The target is a DUF2147 domain-containing protein from an unclassified Helicobacter.

Target sequence: MKIIIYLIIFAMQLFADTKINENDINGIWEIPEEIEGFASIGEIFTQDKIAHAYAFAYAKKAGDKLVPRILDDENKNANNLKGKIFLSNLEFNGKKWVNGRIYNPNNGGVYYAEAHLSQDKNTLFIKTSIDSFGIIGITLKWYRIQDTKYTPLNHDEVIMIDELKENK

Starting minibinder: MDFEKLVDEAYELARNPQSDRKRKRAVRFAKSQGVSAKKRKEIVRLLKKLHGLLNGLVTREQAEAVVDFVVN

The predicted pose of the binder on its target:
């Protein structure tokens, strides 16, 4: 009985000490697509304290697994984001990433973005809004991928999508 | 100002922003309520962006928030 109590107390202390750092957002992410069962695969990386996201691969869900998907020319919206930064200007404030802008290829819109990580750092919540206060919109969920078979692009091959180069 | 009717018009437009009839009706009513041309254009623009963000599944509460954000 006493040993079980010590294990419970120890486990509770581990949960209480999770800290979020500036580079925790970096990595490979599953980005669910509008059509259920499909996902883009992207990388978030940080340069000069600014986090950016771009897509480089695509997948289909088969049960719990992601299976590679090849987009043909007829899927122009998804293909338009390959190698292009579509979420940018994310600044870490010690707790979350703020001041972001996100491009939606399905309607051509640019929205405000603010992101935070789950305590285990494996879910990214992106509050996407039409207003600068983050009130009118939706929260997107991206899921971290630990699989080493995804190879991101060299960052010198990645460019900002034109729509994000325009202010407002 | 009849805020509730302004929201009703905005909500109908947000759900079908390509409708010229709904846009013209919403703009005419907003003008009758003293909403400036600049604010009317902004409401229409934001409702179209909201429609796109939510894939057409705009709620009346969200349309209300757009109207409130711009006019108040």
């Amino acid at each position: 009985m006493k040993i079980i109590i010590y294990l419970i107390i120890f486990a509770m202390q581990l949960f209480a000490d999770t800290k979020i750092n500036e580079n925790d957002i970096n990595g490979i992410w599953e980005i669910p697509e509008e059509i259920e069962g499909f996902a883009s695969i992207g990388e978030i990386f940080t340069q000069d304290k600014i986090a950016h996201a771009y897509a480089f691969a695509y997948a289909k869900k088969a049960g719990d697994k992601l299976v590679p998907r090849i987009l043909d020319d007829e899927n122009k919206n998804a293909n338009n984001l390959k190698g292009k930064i579509f979420l940018s200007n994310l600044e870490f404030n010690g707790k979350k990433w703020v001041n972001g802008r996100i491009y939606n290829p399905n309607n051509g819109g640019v929205y405000y973005a603010e992101a935070h990580l789950s305590q285990d750092k494996n879910t990214l919540f992106i509050k996407t809004s039409i207003d600068s206060f983050g009130i009118i919109g939706i929260t997107l969920k991206w899921y971290r991928i630990q699989d080493t078979k995804y190879t991101p692009l060299n960052h010198d091959e990645v460019i900002m999508i034109d729509e994000l180069k325009e202010n407002k | 100002m009849d805020f509730e009717k302004l929201v009703d018009e905005a909500y109908e437009l947000a759900r079908n922003p390509q409708s010229d009839r709904k846009r013209k009706r919403a703009v005419r009513f907003a003008k009758s309520q003293g909403v400036s041309a600049k604010k009317r254009k902004e409401i229409v623009r934001l409702l179209k962006k909201l429609h796109g963000l939510l894939n057409g599944l705009v709620t009346r509460e969200q349309a209300e928030a757009v109207v409130d954000f711009v006019v108040n």

All structures here are computed, and the effect of each replacement is inferred from the predicted interface rather than measured.

## Candidate 1: L50→Q

For the L50→Q variant, we'd expect binding to be far weaker than that of the starting design, our first baseline. On binder helix 3, L50 rests against target I130 and I136. With glutamine, no reliable complex emerges, probably because a polar amide is costly to bury against two isoleucines.

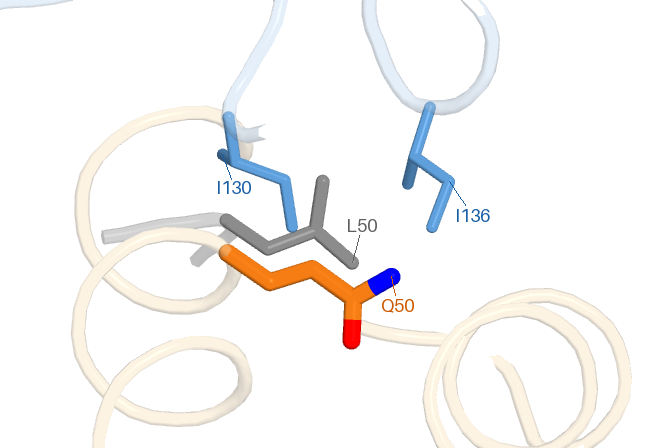
L50→Q beside target I130 and I136, with the old side chain gray, the new one orange and target residues blue. Each close-up shows one of several predicted models, with close polar atoms joined by dashes; only those that persist from model to model count as bonds in the text.

## Candidate 2: L50→F

Binding-wise, L50→F is predicted to be impaired. Phenylalanine keeps the position hydrophobic, yet the binder's placement becomes uncertain. Shape seems to matter too beside target I130 and I136, and leucine stays.

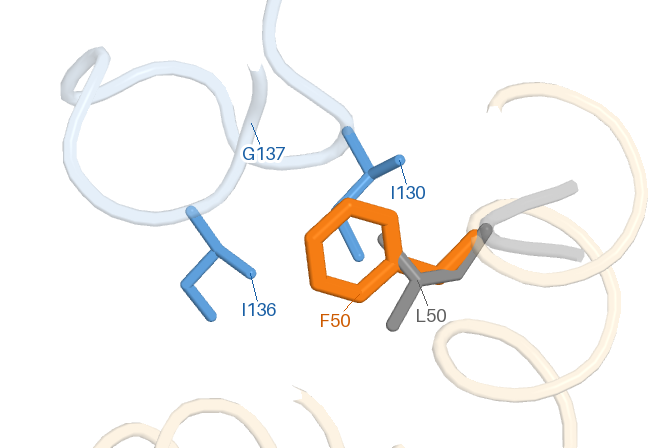
L50→F with target I130, I136 and G137.

## Candidate 3: V66→I

Against the baseline, V66→I lowers predicted affinity. On binder helix 4, valine touches target I136, while isoleucine also reaches I130. Binder F69 loses contact with target D131, however, so the extra carbon may nudge the helix out of place.

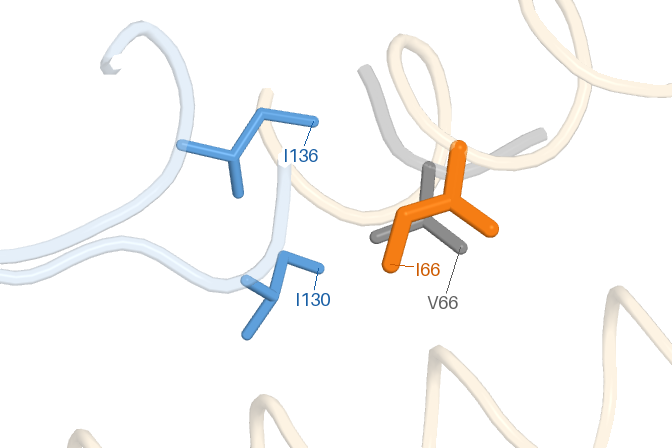
V66→I with target I130 and I136.

## Candidate 4: L53→F

With L53→F, we'd expect much weaker binding than the baseline's. This helix 3 leucine nestles among target Y111, T128, G137 and I138, and its backbone hydrogen-bonds to Y111. The variant has no dependable docking position, suggesting that a rigid ring fits this space poorly.

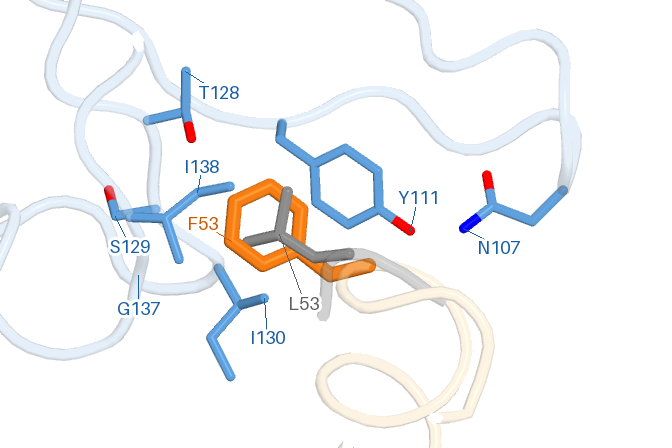
L53→F among target residues including Y111, T128, G137 and I138.

## Candidate 5: L46→Y

Modelled binding suffers with L46→Y. Both side chains reach from helix 3 to target I130, but the neighbors rearrange: binder K49 gains contact with that isoleucine, binder L50 loses it, and binder F69 picks up target I135 and I136. These shifts don't clearly explain the decline.

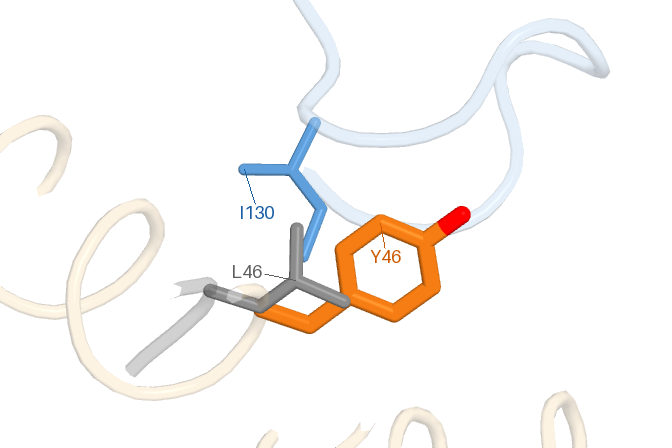
L46→Y beside target I130.

## Candidate 6: A26→V + L57→E + Q62→R

A26→V + L57→E + Q62→R raises predicted affinity and becomes the baseline. On helix 4, Q62 only grazes target I136 and G137, whereas the longer arginine hydrogen-bonds to the G137 backbone. Binder positions 26 (helix 2) and 57 (a loop) make no consistent target contact before or after.

Packing shifts too: binder K49 and L53 gain target I130, and binder F69 gains target I135, while binder L50 and L54 lose their contacts. The new hydrogen bond plausibly helps, but the three replacements arrive together, so none can take the credit alone.

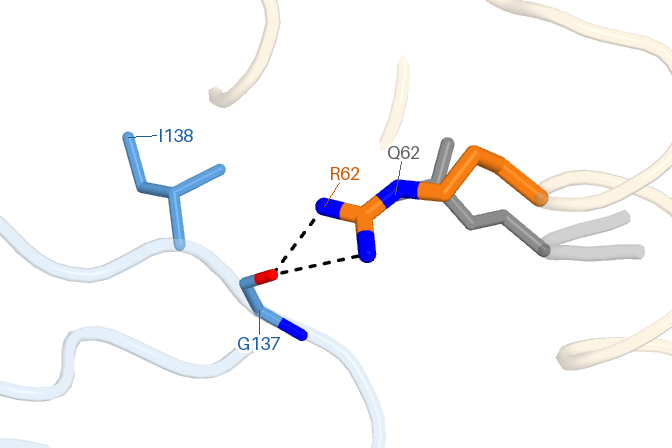
Q62→R with target G137 and I138.

## Candidate 7: F69→L

For F69→L, we'd expect stronger binding than the baseline's, so it is carried forward. On helix 4, phenylalanine touches target D131, F133, I135 and I136, and leucine keeps only D131 and I136. Meanwhile, binder L50 regains target I130 and binder L53 leaves target T128. The smaller side chain may let the helices settle more comfortably against the target's loop.

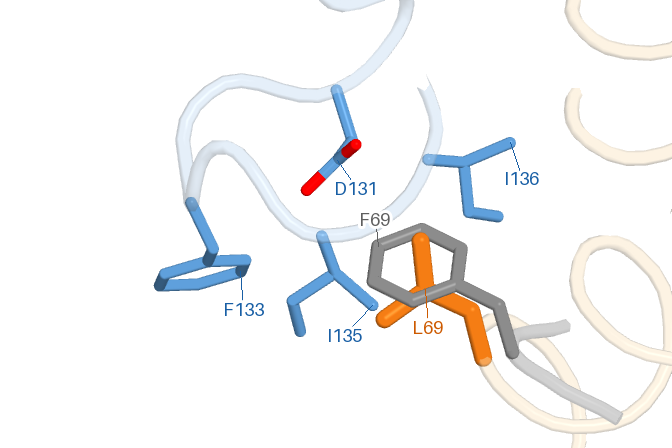
F69→L with target D131, F133, I135 and I136.

## Candidate 8: K49→F + L50→V + R62→I

Predicted binding is badly impaired by K49→F + L50→V + R62→I. In the baseline, binder K49 and R62 hydrogen-bond to the target backbone at V110 and G137, respectively. Neither new side chain can do that, and valine shortens the reach toward target I130. Any of these could explain why no convincing complex forms.

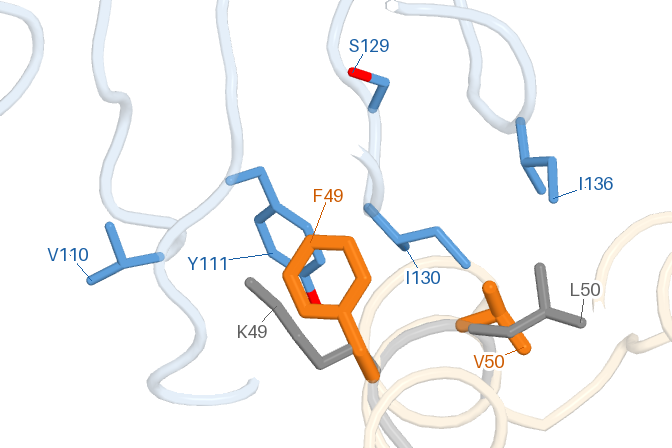
K49→F + L50→V laid onto the baseline's pose, near target V110, Y111, I130 and I136.

## Candidate 9: L46→N + L53→M + R62→S

Relative to the baseline, L46→N + L53→M + R62→S sharply lowers computed affinity. Methionine keeps leucine's contacts and adds target T128 and S129. Asparagine still meets target I130, though with a polar group, and serine loses the bond to target G137. Those costs may outweigh the extra packing, or methionine may itself fit poorly.

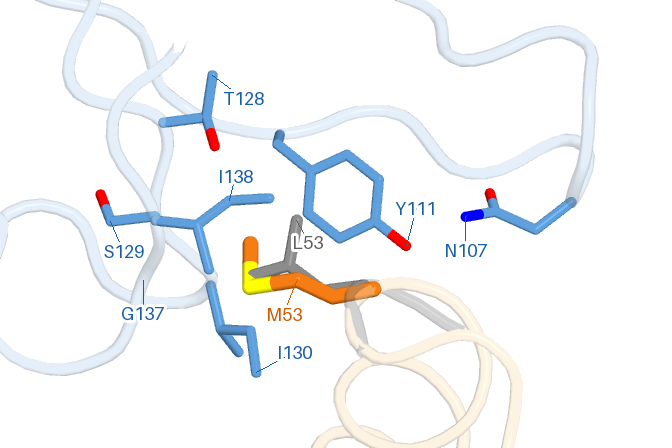
L53→M among target residues including Y111, T128, S129 and I130.

## Candidate 10: L46→F + L53→I + N55→V

We'd expect L46→F + L53→I + N55→V to bind far more weakly than the baseline. The two leucines normally share target I130, while N55, in a binder loop, just brushes target E34. Reshaping both leucines may spoil the fit, but without a trustworthy pose the cause stays open.

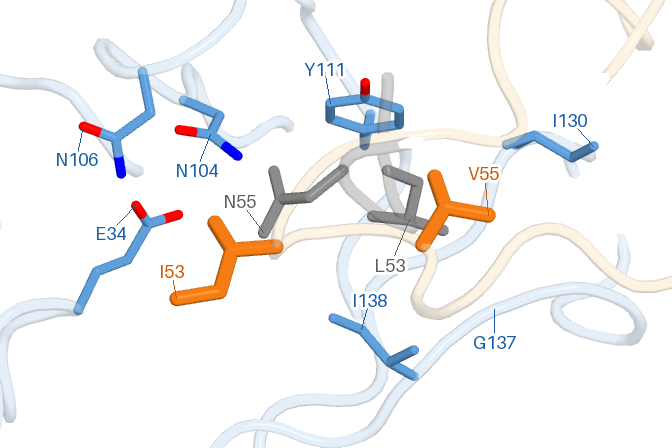
L53→I + N55→V overlaid on the baseline's pose, near target E34, Y111, I130 and I138.

## Candidate 11: V66→R

Binding-wise, V66→R is predicted to be severely impaired. A small hydrophobic contact with target I136 gives way to a long, charged side chain, and the binder finds no clear placement. Both bulk and buried charge are likely liabilities.

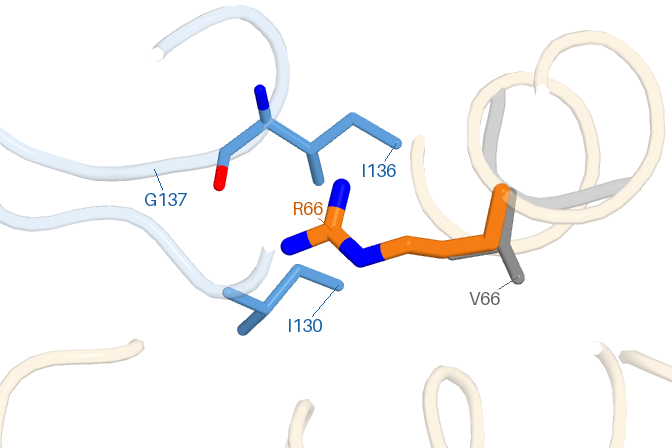
V66→R laid onto the baseline's pose, beside target I130, I136 and G137.

## Candidate 12: K49→I

K49→I drops predicted affinity far below the baseline. This helix 3 lysine sits near the like-charged target R101, but it also lies against target Y111 and I130 and hydrogen-bonds to the V110 backbone. Isoleucine leaves the docking uncertain, suggesting that lysine's reach and polar tip outweigh any repulsion.

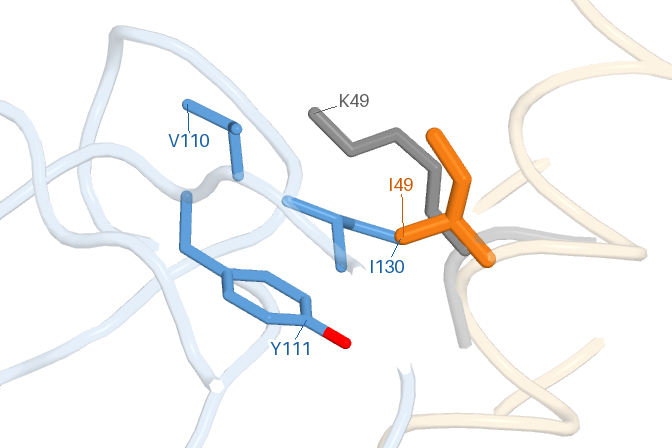
K49→I with target V110, Y111 and I130.

## Candidate 13: L69→H

For L69→H, we'd expect much weaker binding than the baseline's. Histidine touches target D131 and I136 just as leucine does, so the contacts don't explain the result. Its polar ring may be a poorer partner for the isoleucine.

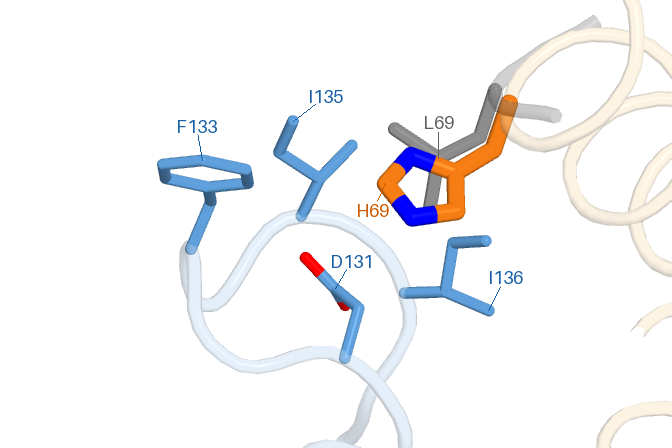
L69→H with target D131, F133, I135 and I136.

## Candidate 14: V66→F

Modelled binding deteriorates sharply with V66→F. The ring keeps target I136 and adds I130, but binder K49 and L53 lose target I130, and binder A65 loses target I136. It appears to gain its contact by displacing its neighbors.

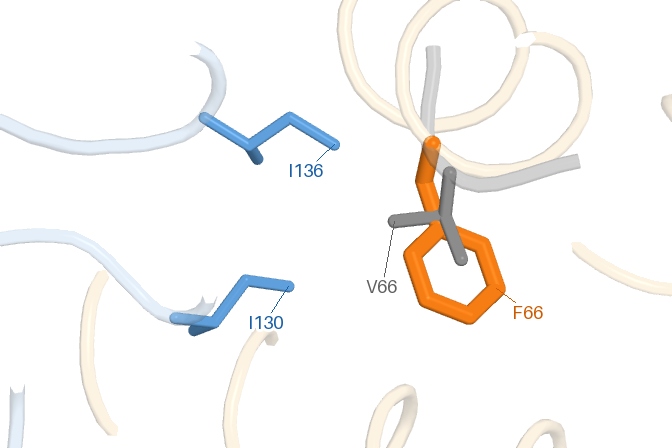
V66→F with target I130 and I136.

## Candidate 15: L50→F

On the current baseline, L50→F greatly lowers predicted affinity. This time the ring can be placed, touching target I136 and G137 as well as leucine's partner, I130. Binder L53 loses its own contact with target I130, which again suggests crowding.

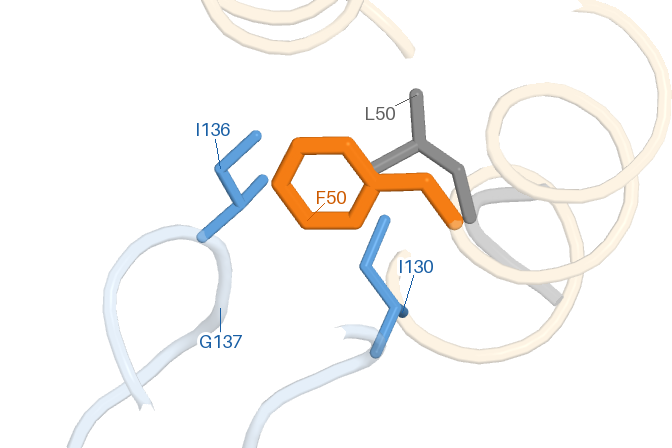
L50→F with target I130, I136 and G137.

## Candidate 16: G52→Q

With G52→Q, we'd expect stronger binding, and the variant becomes the baseline. Glycine on helix 3 offers only a backbone hydrogen bond to target N107. Glutamine keeps it, lies against target N107 and Y111, and hydrogen-bonds to Y111. Binder K49 gives up its backbone bond to that tyrosine but is no longer close to target R101. The gain plausibly comes from filling unused space with a side chain suited to these polar groups.

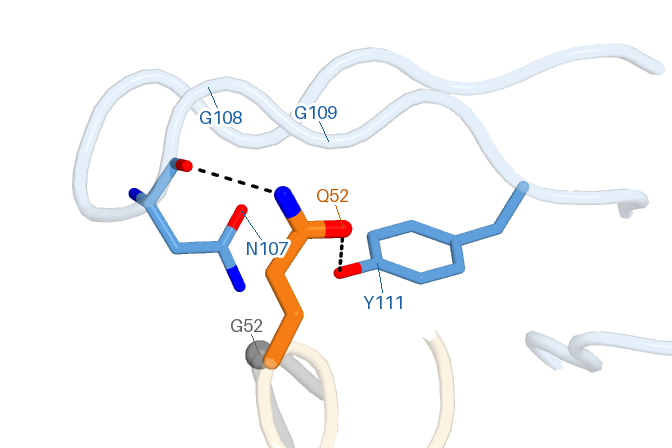
G52→Q with target N107, G108, G109 and Y111.

## Candidate 17: L46→V + Q52→S + V66→M

Binding-wise, L46→V + Q52→S + V66→M is predicted to be heavily impaired. No reliable pose remains to separate the effects. Valine and serine may fall short of target I130 and Y111, respectively, while methionine adds bulk beside target I136.

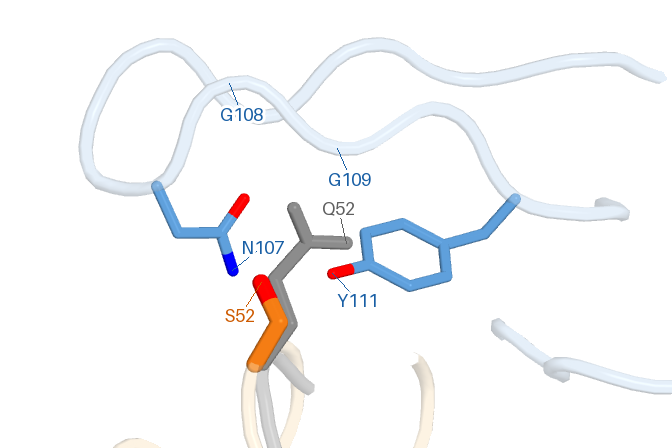
Q52→S overlaid on the baseline's pose, near target N107, G108, G109 and Y111.

## The resulting design

The best design is candidate 16, carrying A26→V + G52→Q + L57→E + Q62→R + F69→L. It has a confidently modelled interface and is predicted to bind far better than the starting design.

Final sequence: MDFEKLVDEAYELARNPQSDRKRKRVVRFAKSQGVSAKKRKEIVRLLKKLHQLLNGEVTRERAEAVVDLVVN

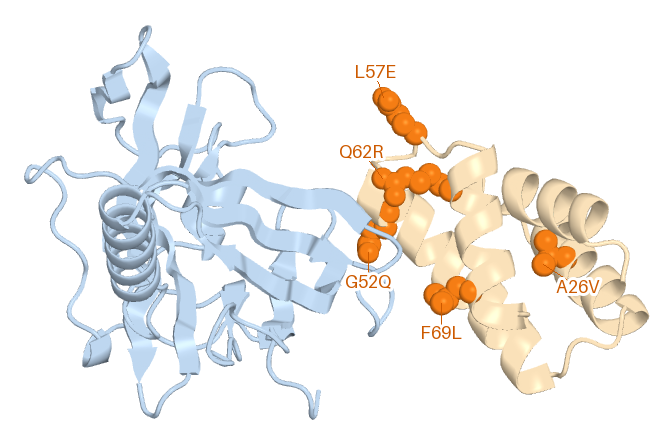
The final complex, with the target pale blue, the binder pale orange and side chains that differ from the start as orange spheres.

## What this target wants

The predictions favor modestly sized aliphatic side chains around target I130, I136 and I138: leucines at binder positions 46, 50, 53 and 69, and valine at 66, alongside the unvaried A65.

Around that patch, they favor long side chains that can hydrogen-bond. Binder K49 reaches the backbone of target V110, and binder Q52 engages target N107 and Y111. Binder R62 bonds to the backbone of target G137, though it is only tested in combination.

They argue against aromatic rings at binder positions 46, 50, 53, 66 and 69, polar or charged residues at 50, 66 and 69, enlarging V66, and trading K49 for a purely hydrophobic residue. Extra contacts alone are a poor guide: added bulk seems to pay where there is open space, as at position 52, and to cost where the binder already fits closely.